Mutating a nanobody against a Eubacteriales WYL domain-containing protein

Target, the WYL domain-containing protein or possibly one domain of it: MVNYFLKASLERNQPITIIYMKDDEITERNIKVFEINNGNVKAFCFLRNQNRIFKIKNILSASFSQNGYKIAK

Starting nanobody: QVQLQESGGGLVQAGGSLRLSCAASGRTSSIYLMGWFRQAPGTEREFVAAIRVSDGRTYYADSVKGRFTISIDKAKNTVYLQMNSLKPEDTAVYYCAAVAYLGPTESETYWGQGTQVTVSS

A model of the two together, with the target as the first chain:
């Protein structure tokens, strides 16, 4: 359930891992959500070390970041 | 340059099982994620499952959780999709995908040609 994890990340200030697809390109990203707007998520992207906007409809899977992930980058 | 070859599709009765395979060849050392998508006629391509190559972490669409299992044999660069308790709604062409690093923040996605799965009632 993608929306559950987005809300949990926002409310708990907790990193989540998403599978994201745009224009047939798939990415796996660790993010920390700080805002959920109608259809969009603003989150810090740990890979890019910057804030990004993700369309909720393009988030294919979400789960808590676990094993092997480090927040310090 | 990554090539993906799917196999294992076919016709099966509802409640049955199938196992799909996808073998990756070419420049496979940079692949970090492999997965399965599916597309029925007149619909958009739908995410099914993915697996992270480094540690085997899995991701599933809600519609298949508990019924499908993704796994990987790293030595063979092959990903599998075990599909149990199949329903007519699972009928689709199943596509393998692989995501490879091109650089620190860049990647490229490769798609297979698809294998047909048909679930009859």
């Amino acid at each position: 359930m993608v929306n559950y994890f987005l809300k949990a990340s926002l409310e708990r200030n907790q990193p989540i891992t998403i599978i994201y697809m745009k224009d047939d390109e798939i990415t796996e990203r660790n993010i920390k959500v700080f805002e959920i707007n109608n259809g969009n998520v603003k989150a810090f992207c740990f890979l890019r070390n910057q804030n990004r906007i993700f369309k909720i409809k393009n988030i294919l899977s979400a789960s808590f970041s676990q094993n092997g992930y480090k927040i310090a980058k | 340059q990554v090539q993906l070859q799917e196999s294992g599709g076919g016709l099966v009765q509802a409640g049955g099982s199938l196992r799909l395979s996808c073998a990756a060849s070419g420049r496979t050392s940079s692949i970090y994620l492999m997965g399965w998508f599916r597309q029925a006629p007149g619909t958009e391509r739908e995410f099914v499952a993915a697996i992270r190559v480094s540690d085997g972490r899995t991701y599933y669409a809600d519609s298949v959780k508990g019924r499908f299992t993704i796994s990987i044999d790293k030595a063979k660069n092959t990903v599998y999709l075990q599909m149990n308790s199949l329903k007519p709604e699972d009928t689709a062409v199943y596509y393998c995908a692989a995501v490879a690093y091109l650089g620190p923040t860049e990647s490229e996605t490769y798609w297979g040609q698809g294998t047909q799965v048909t679930v009859s009632s």

The site is mostly β-strand. The target's Ile19, Met21, Ile26 and Leu60 form a hydrophobic patch, covered by the nanobody's Leu33, Val99 and framework aromatics Phe37, Phe47 and Trp111. Around it, CDR2 meets target Thr17, Glu28 and Ser63, while CDR3 meets Glu25 and the loop residues Leu47 and Arg48. Numbering is sequential along each chain. All structures and outcomes here are computed from models of the interface, and none is measured.

1. The first round makes p.Glu106Ser in CDR3, where the glutamate has no lasting contact with the target. Predicted binding is essentially unchanged, and the starting design remains the parent sequence. Serine finds no partner either, and a salt bridge that appears between framework Arg45 and target Asp24 brings no evident benefit.

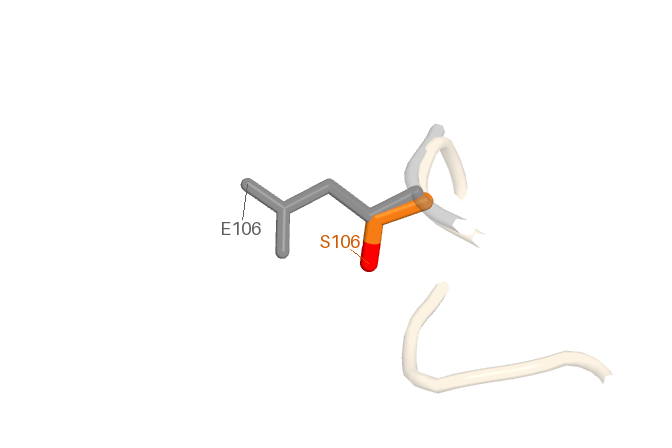
The p.Glu106Ser site, with the old side chain gray and the new one orange; target residues, blue in close-ups, are too distant to appear. Here and below, any dashes link polar atoms that lie close in one sampled model; a bond that most other predictions lack is treated as absent in the text.

2. In p.Arg57His + p.Thr109Ser, the CDR2 arginine hydrogen-bonds to target Thr17, Ser63 and the Phe64 backbone, and the CDR3 threonine bonds to and rests against target Glu25 and Ile26. The modelled interaction gets stronger, and both mutations are carried forward. His57 keeps only the Ser63 bond, while Ser109 retains the threonine's hydrogen bonds without its packing against Ile26. Nanobody Arg45 pairs with Asp24, and Tyr59 trades packing against target Thr17 for Ser61. Smaller side chains may let the surfaces settle together, but neither mutation can be credited alone.

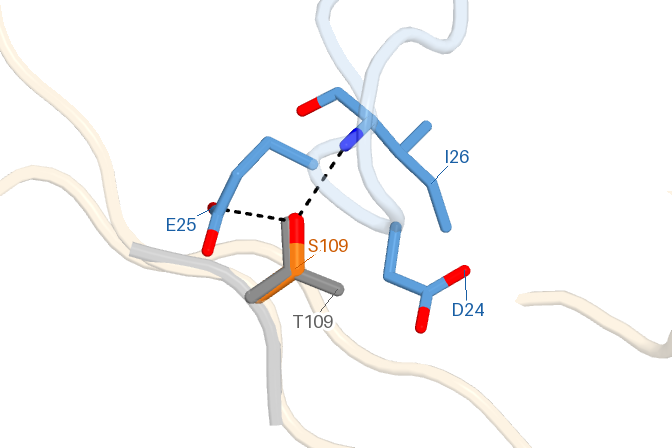
The p.Thr109Ser mutation beside target Asp24, Glu25 and Ile26.

3. Next comes p.Tyr59Gly + p.Ser107Asn. Tyr59 in CDR2 lies against target Ile19 and Ser61 and hydrogen-bonds to Glu28, whereas Ser107 in CDR3 only grazes target Glu25, Ile26 and Thr27. The calculation strongly disfavors the pair. No reliable complex emerges; losing the aromatic ring is the likelier cause, though it is not isolated here.

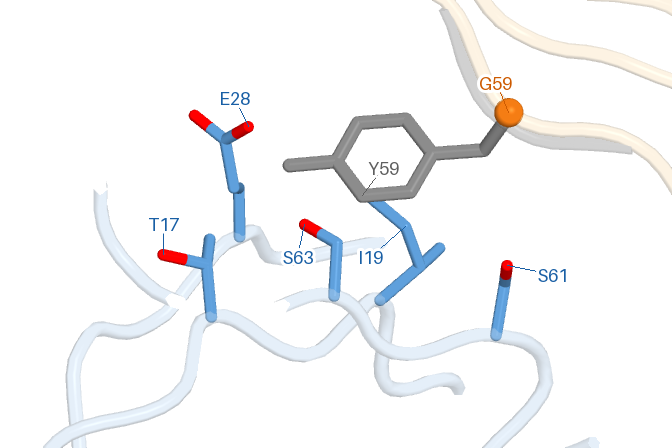
The p.Tyr59Gly variant laid onto the parent pose, with target Thr17, Ile19, Glu28, Ser61 and Ser63.

4. With p.Tyr32Phe + p.Asp55Lys, two light contacts change: Tyr32 in CDR1 brushes target residues Ile26 to Arg29, and Asp55 in CDR2 brushes target Gln66 and Tyr69. This is predicted to impair binding greatly. Neither new residue holds a contact, and although nanobody Arg52 gains packing against Glu28, His57 loses Ser63 and Trp111 stops packing against Asp24. The charge reversal may disturb CDR2, but the missing hydroxyl could also matter.

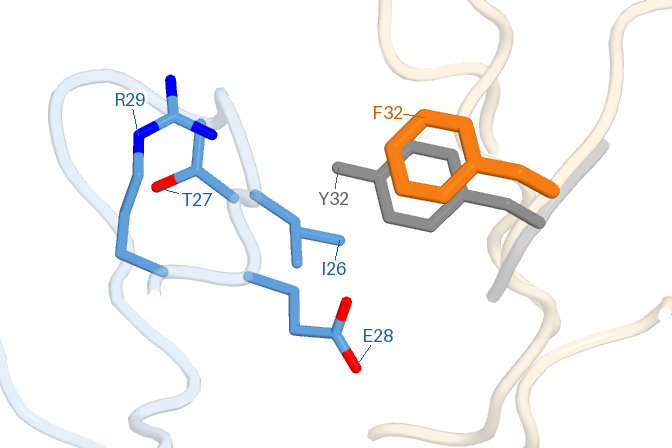
The p.Tyr32Phe mutation facing target Ile26, Thr27, Glu28 and Arg29.

5. The pair p.Pro104Glu + p.Ser107Leu alters CDR3, where the proline just reaches target Leu47 and Lys73 and the serine skims Glu25 to Thr27. The modelled interaction becomes much weaker. Leu107 leans on target Thr27, but Glu104 has no stable partner, and packing is lost from nanobody Thr105 to Leu47 and from Trp111 to Asp24. Either removing the proline or adding bulk could reshape the loop.

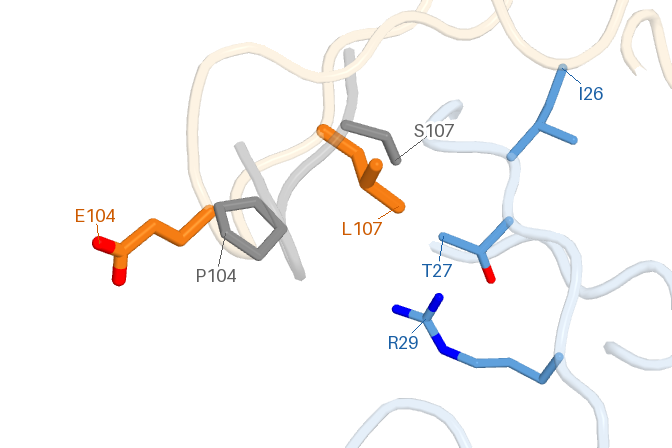
The p.Pro104Glu + p.Ser107Leu pair, with target Ile26, Thr27 and Arg29.

6. A single mutation, p.Tyr32Asp, replaces the tyrosine lying loosely along target Ile26 to Arg29. It is disfavored by the calculation. The new carboxylate sits close to target Glu28, so charge repulsion is a plausible reason.

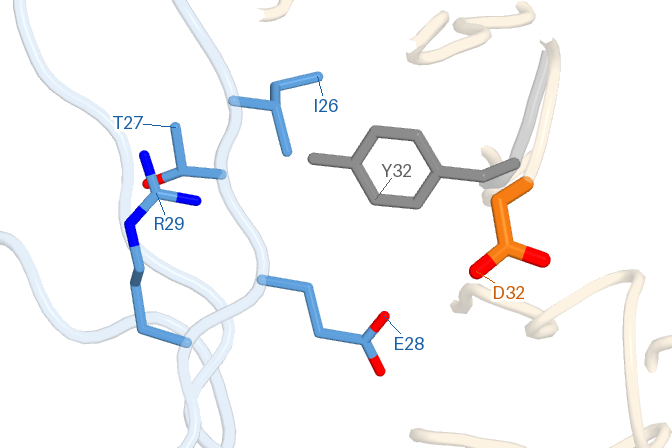
The p.Tyr32Asp mutation near target Ile26, Thr27, Glu28 and Arg29.

7. In p.Pro104Arg + p.Glu108Lys, both original CDR3 residues are marginal, the proline near target Leu47 and Lys73 and the glutamate near Glu25. The pair is predicted to improve binding and enters the parent sequence. Arg104 hydrogen-bonds to the Leu47 backbone, Lys108 forms a salt bridge with Glu25, and nanobody Arg52 gains packing against Glu28. Swapping a like charge for an opposite one should suit this acidic edge, although the two contributions cannot be separated.

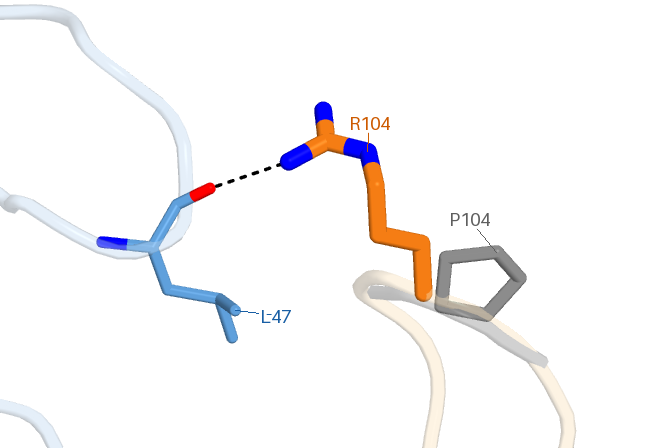
The p.Pro104Arg mutation beside target Leu47.

8. This round makes p.His57Ile + p.Arg104Met, replacing the hydrogen-bond partners of target Ser63 and the Leu47 backbone, respectively. Predicted binding falls sharply. Ile57 rests against target Gln66, and Met104 hardly reaches Leu47. Neither side chain can donate a hydrogen bond, and the nonpolar contact apparently does not compensate.

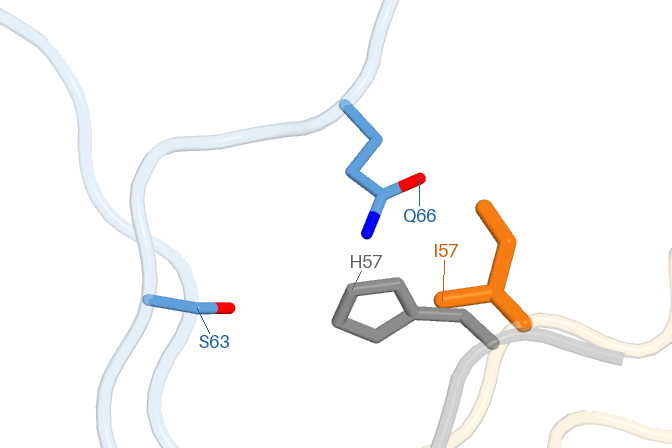
The p.His57Ile mutation with target Ser63 and Gln66.

9. The mutation p.Val99Asp changes a CDR3 valine that sits against target Ile26. The calculation favors it, and it joins the parent sequence. Asp99 still touches Ile26 but lies near the like-charged Glu25, so its own contacts do not explain the gain. The benefit may be indirect: nanobody Tyr32 now packs against target Glu28 and hydrogen-bonds to its backbone and to Arg29. That seems to outweigh losing the packing of nanobody Trp111 against Ile26 and a bond from Asp62 to the target's Met1 backbone.

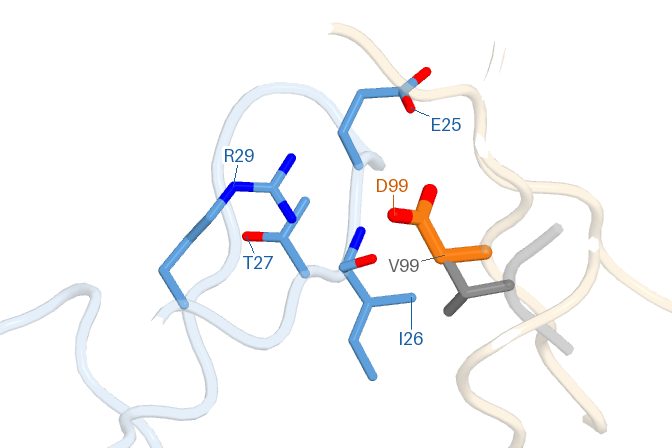
The p.Val99Asp mutation among target Glu25, Ile26, Thr27 and Arg29.

10. With p.Tyr101Ile, a CDR3 ring lying on target Leu47 becomes a branched aliphatic chain. The modelled interaction is about as strong as before, and the parent sequence stands. Ile101 makes no persistent contact, but nanobody Thr105 takes up Leu47. This perhaps offsets the loss, along with that of Tyr32's packing against target Glu28 and Ser107's bond to target Arg29.

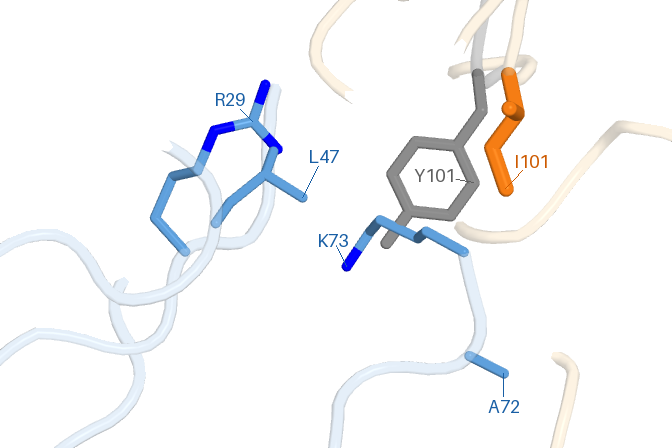
The p.Tyr101Ile mutation with target Arg29, Leu47, Ala72 and Lys73.

11. Next, p.Tyr32Arg replaces the tyrosine that now engages target Glu28 and Arg29. The modelled interaction gets weaker. Arg32 settles on nothing, despite the nearby glutamate. Nanobody Leu33 loses target Thr27, and Tyr59 loses Thr17 and Ala62, while Thr105 gains Leu47 and Lys108 regains its salt bridge to Glu25. The position probably depends more on the ring's fit than on charge.

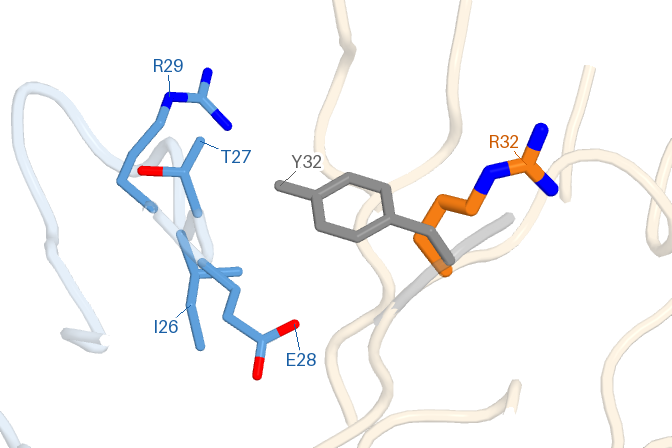
The p.Tyr32Arg mutation opposite target Ile26, Thr27, Glu28 and Arg29.

12. In p.Thr105Ser, a methyl group is removed from a CDR3 residue resting on target Arg48. The calculation is indifferent, so threonine stays. Ser105 touches both Leu47 and Arg48, bonding to the backbone of the first and through its own backbone to the second. Extra contacts at this loop evidently need not strengthen predicted binding.

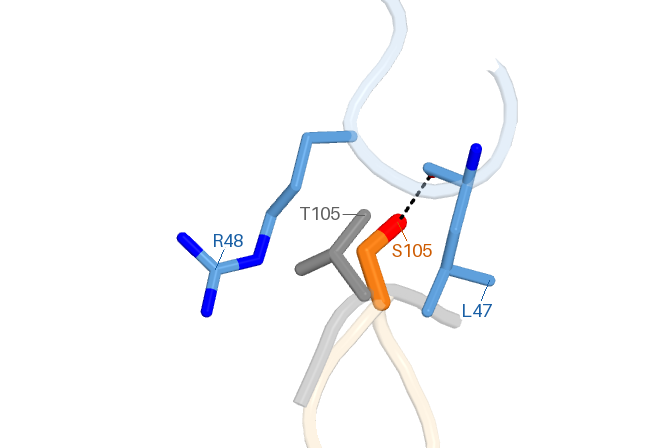
The p.Thr105Ser mutation beside target Leu47 and Arg48.

13. The pair p.Asp99Tyr + p.Arg104Glu replaces the aspartate next to target Glu25 and Ile26, and an arginine that by now only grazes Leu47. It is heavily disfavored by the calculation. There is no trustworthy pose to inspect, but tyrosine may be too large for position 99, and glutamate may be unwelcome on a loop facing an acidic edge.

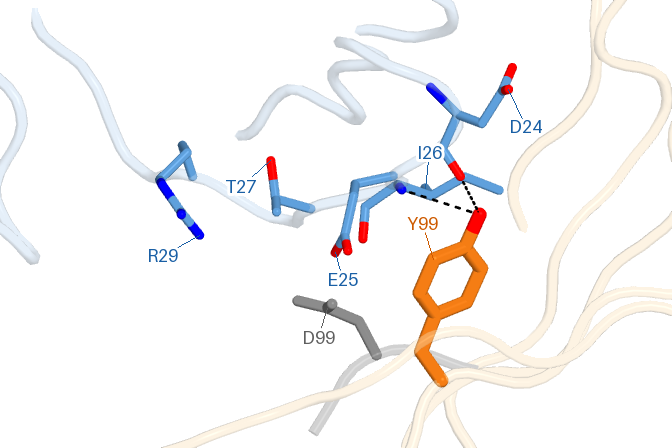
The p.Asp99Tyr mutation with target Asp24, Glu25, Ile26, Thr27 and Arg29.

14. In p.Tyr59Ile + p.Asp99Trp, the tyrosine hydrogen-bonds to target Thr17 and Glu28 and covers Ile19, Glu28 and Ser61 to Ser63, while the aspartate touches Ile26. Binding is predicted to be severely impaired. The nanobody cannot be placed with confidence, which could reflect the lost ring at 59, crowding at 99, or both.

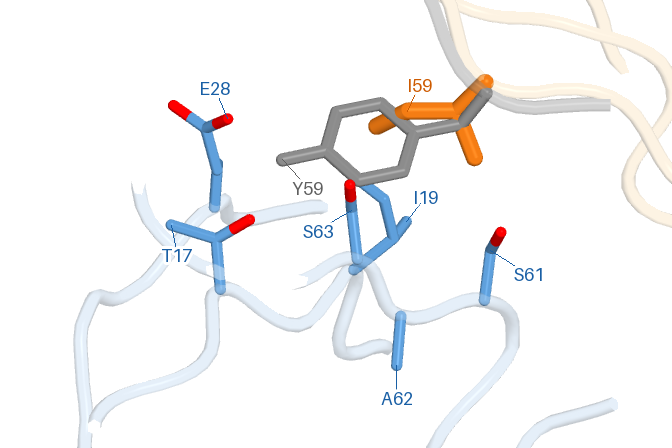
The p.Tyr59Ile variant laid onto the parent pose, with target Thr17, Ile19, Glu28 and Ser61 to Ser63.

15. The round with p.Leu33Lys + p.Ser107Ala changes a CDR1 leucine nestled against target Ile19 and Ile26 to Glu28, and a serine bonded to target Arg29. The calculation disfavors this by a wide margin and gives no dependable arrangement. Burying a charge on the hydrophobic patch is the likely cost, though the lost hydroxyl may contribute.

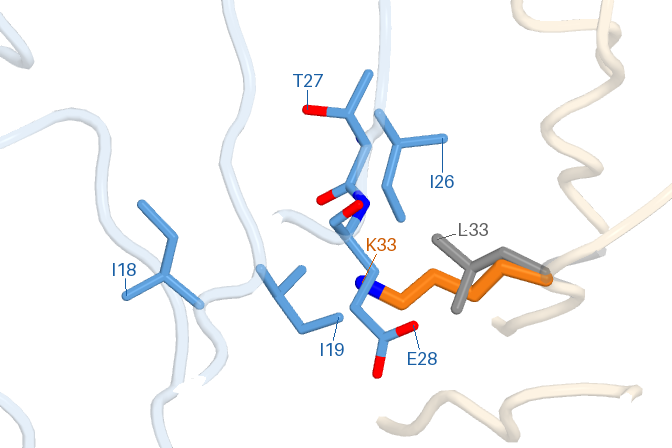
The p.Leu33Lys variant laid onto the parent pose, with target Ile18, Ile19 and Ile26 to Glu28.

16. On its own, p.Tyr59Ser replaces the tyrosine spanning target Thr17, Ile19, Glu28 and Ser61 to Ser63. The modelled interaction gets far weaker. Ser59 scarcely reaches Ser61, the pose shifts, and nanobody Arg52 loses its packing against Glu28 as His57 loses Ser63. A hydroxyl without the ring's reach and surface seems unable to anchor CDR2.

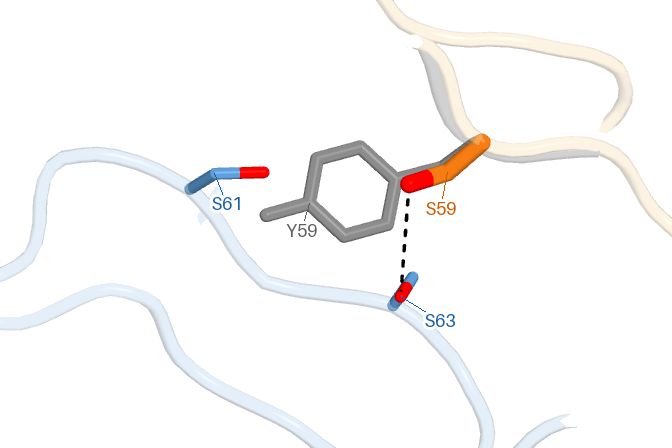
The p.Tyr59Ser mutation with the parent nanobody laid onto the new pose, beside target Ser61 and Ser63.

17. With p.Tyr59Pro, proline replaces the same tyrosine and its bonds to target Thr17 and Glu28. This is predicted to impair binding greatly. Pro59 keeps only the Ile19 contact, and a new backbone bond from nanobody Thr105 to Arg48 does not make up the difference. As with serine, the missing ring is the probable cause, and proline may also strain the backbone.

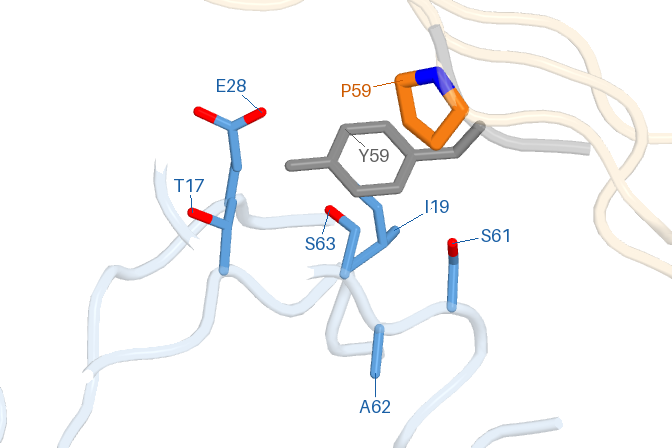
The p.Tyr59Pro mutation with target Thr17, Ile19, Glu28 and Ser61 to Ser63.

The best design carries p.Arg57His + p.Val99Asp + p.Pro104Arg + p.Glu108Lys + p.Thr109Ser. Its interface is confidently modelled, and its predicted binding is far better than the starting design's.

Final sequence: QVQLQESGGGLVQAGGSLRLSCAASGRTSSIYLMGWFRQAPGTEREFVAAIRVSDGHTYYADSVKGRFTISIDKAKNTVYLQMNSLKPEDTAVYYCAADAYLGRTESKSYWGQGTQVTVSS

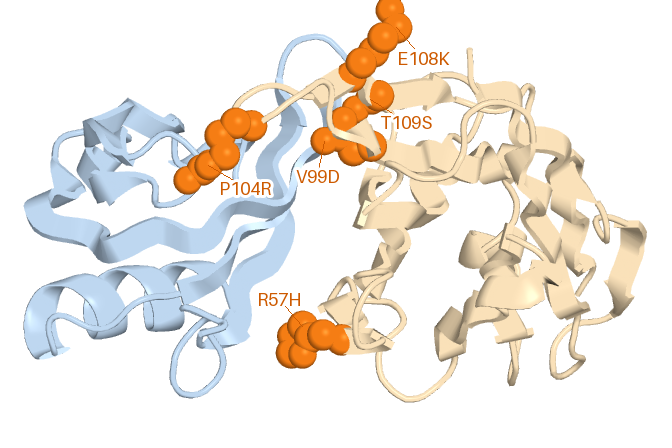
The final complex, with the target pale blue, the nanobody pale orange and the mutated side chains as orange spheres.

The predictions favor a binder that covers target Ile19, Met21, Ile26 and Leu60 with nonpolar side chains, here Leu33, Phe37, Phe47 and Trp111. Single mutations support two binder tyrosines: Tyr59, which combines broad packing with bonds to target Thr17 and Glu28, and Tyr32, which engages Glu28 and Arg29. The rim suits polar partners, with binder Arg45 meeting target Asp24, Arg52 meeting Glu28, His57 meeting Ser63, Ser107 meeting Arg29, and Ser109 meeting Glu25 and the Ile26 backbone. In CDR3, aspartate is preferred to valine at 99, and Arg104 with Lys108 is favored as a pair, although their initial contacts do not persist. Positions 101, 105 and 106 tolerate the substitutions tried.

The calculations argue against shrinking Tyr59 or putting a charge at 32. Less certainly, because these mutations come only in pairs, they also disfavor lysine at 33, large aromatics at 99, glutamate at 104, Phe32 with Lys55, and nonpolar replacements at both 57 and 104.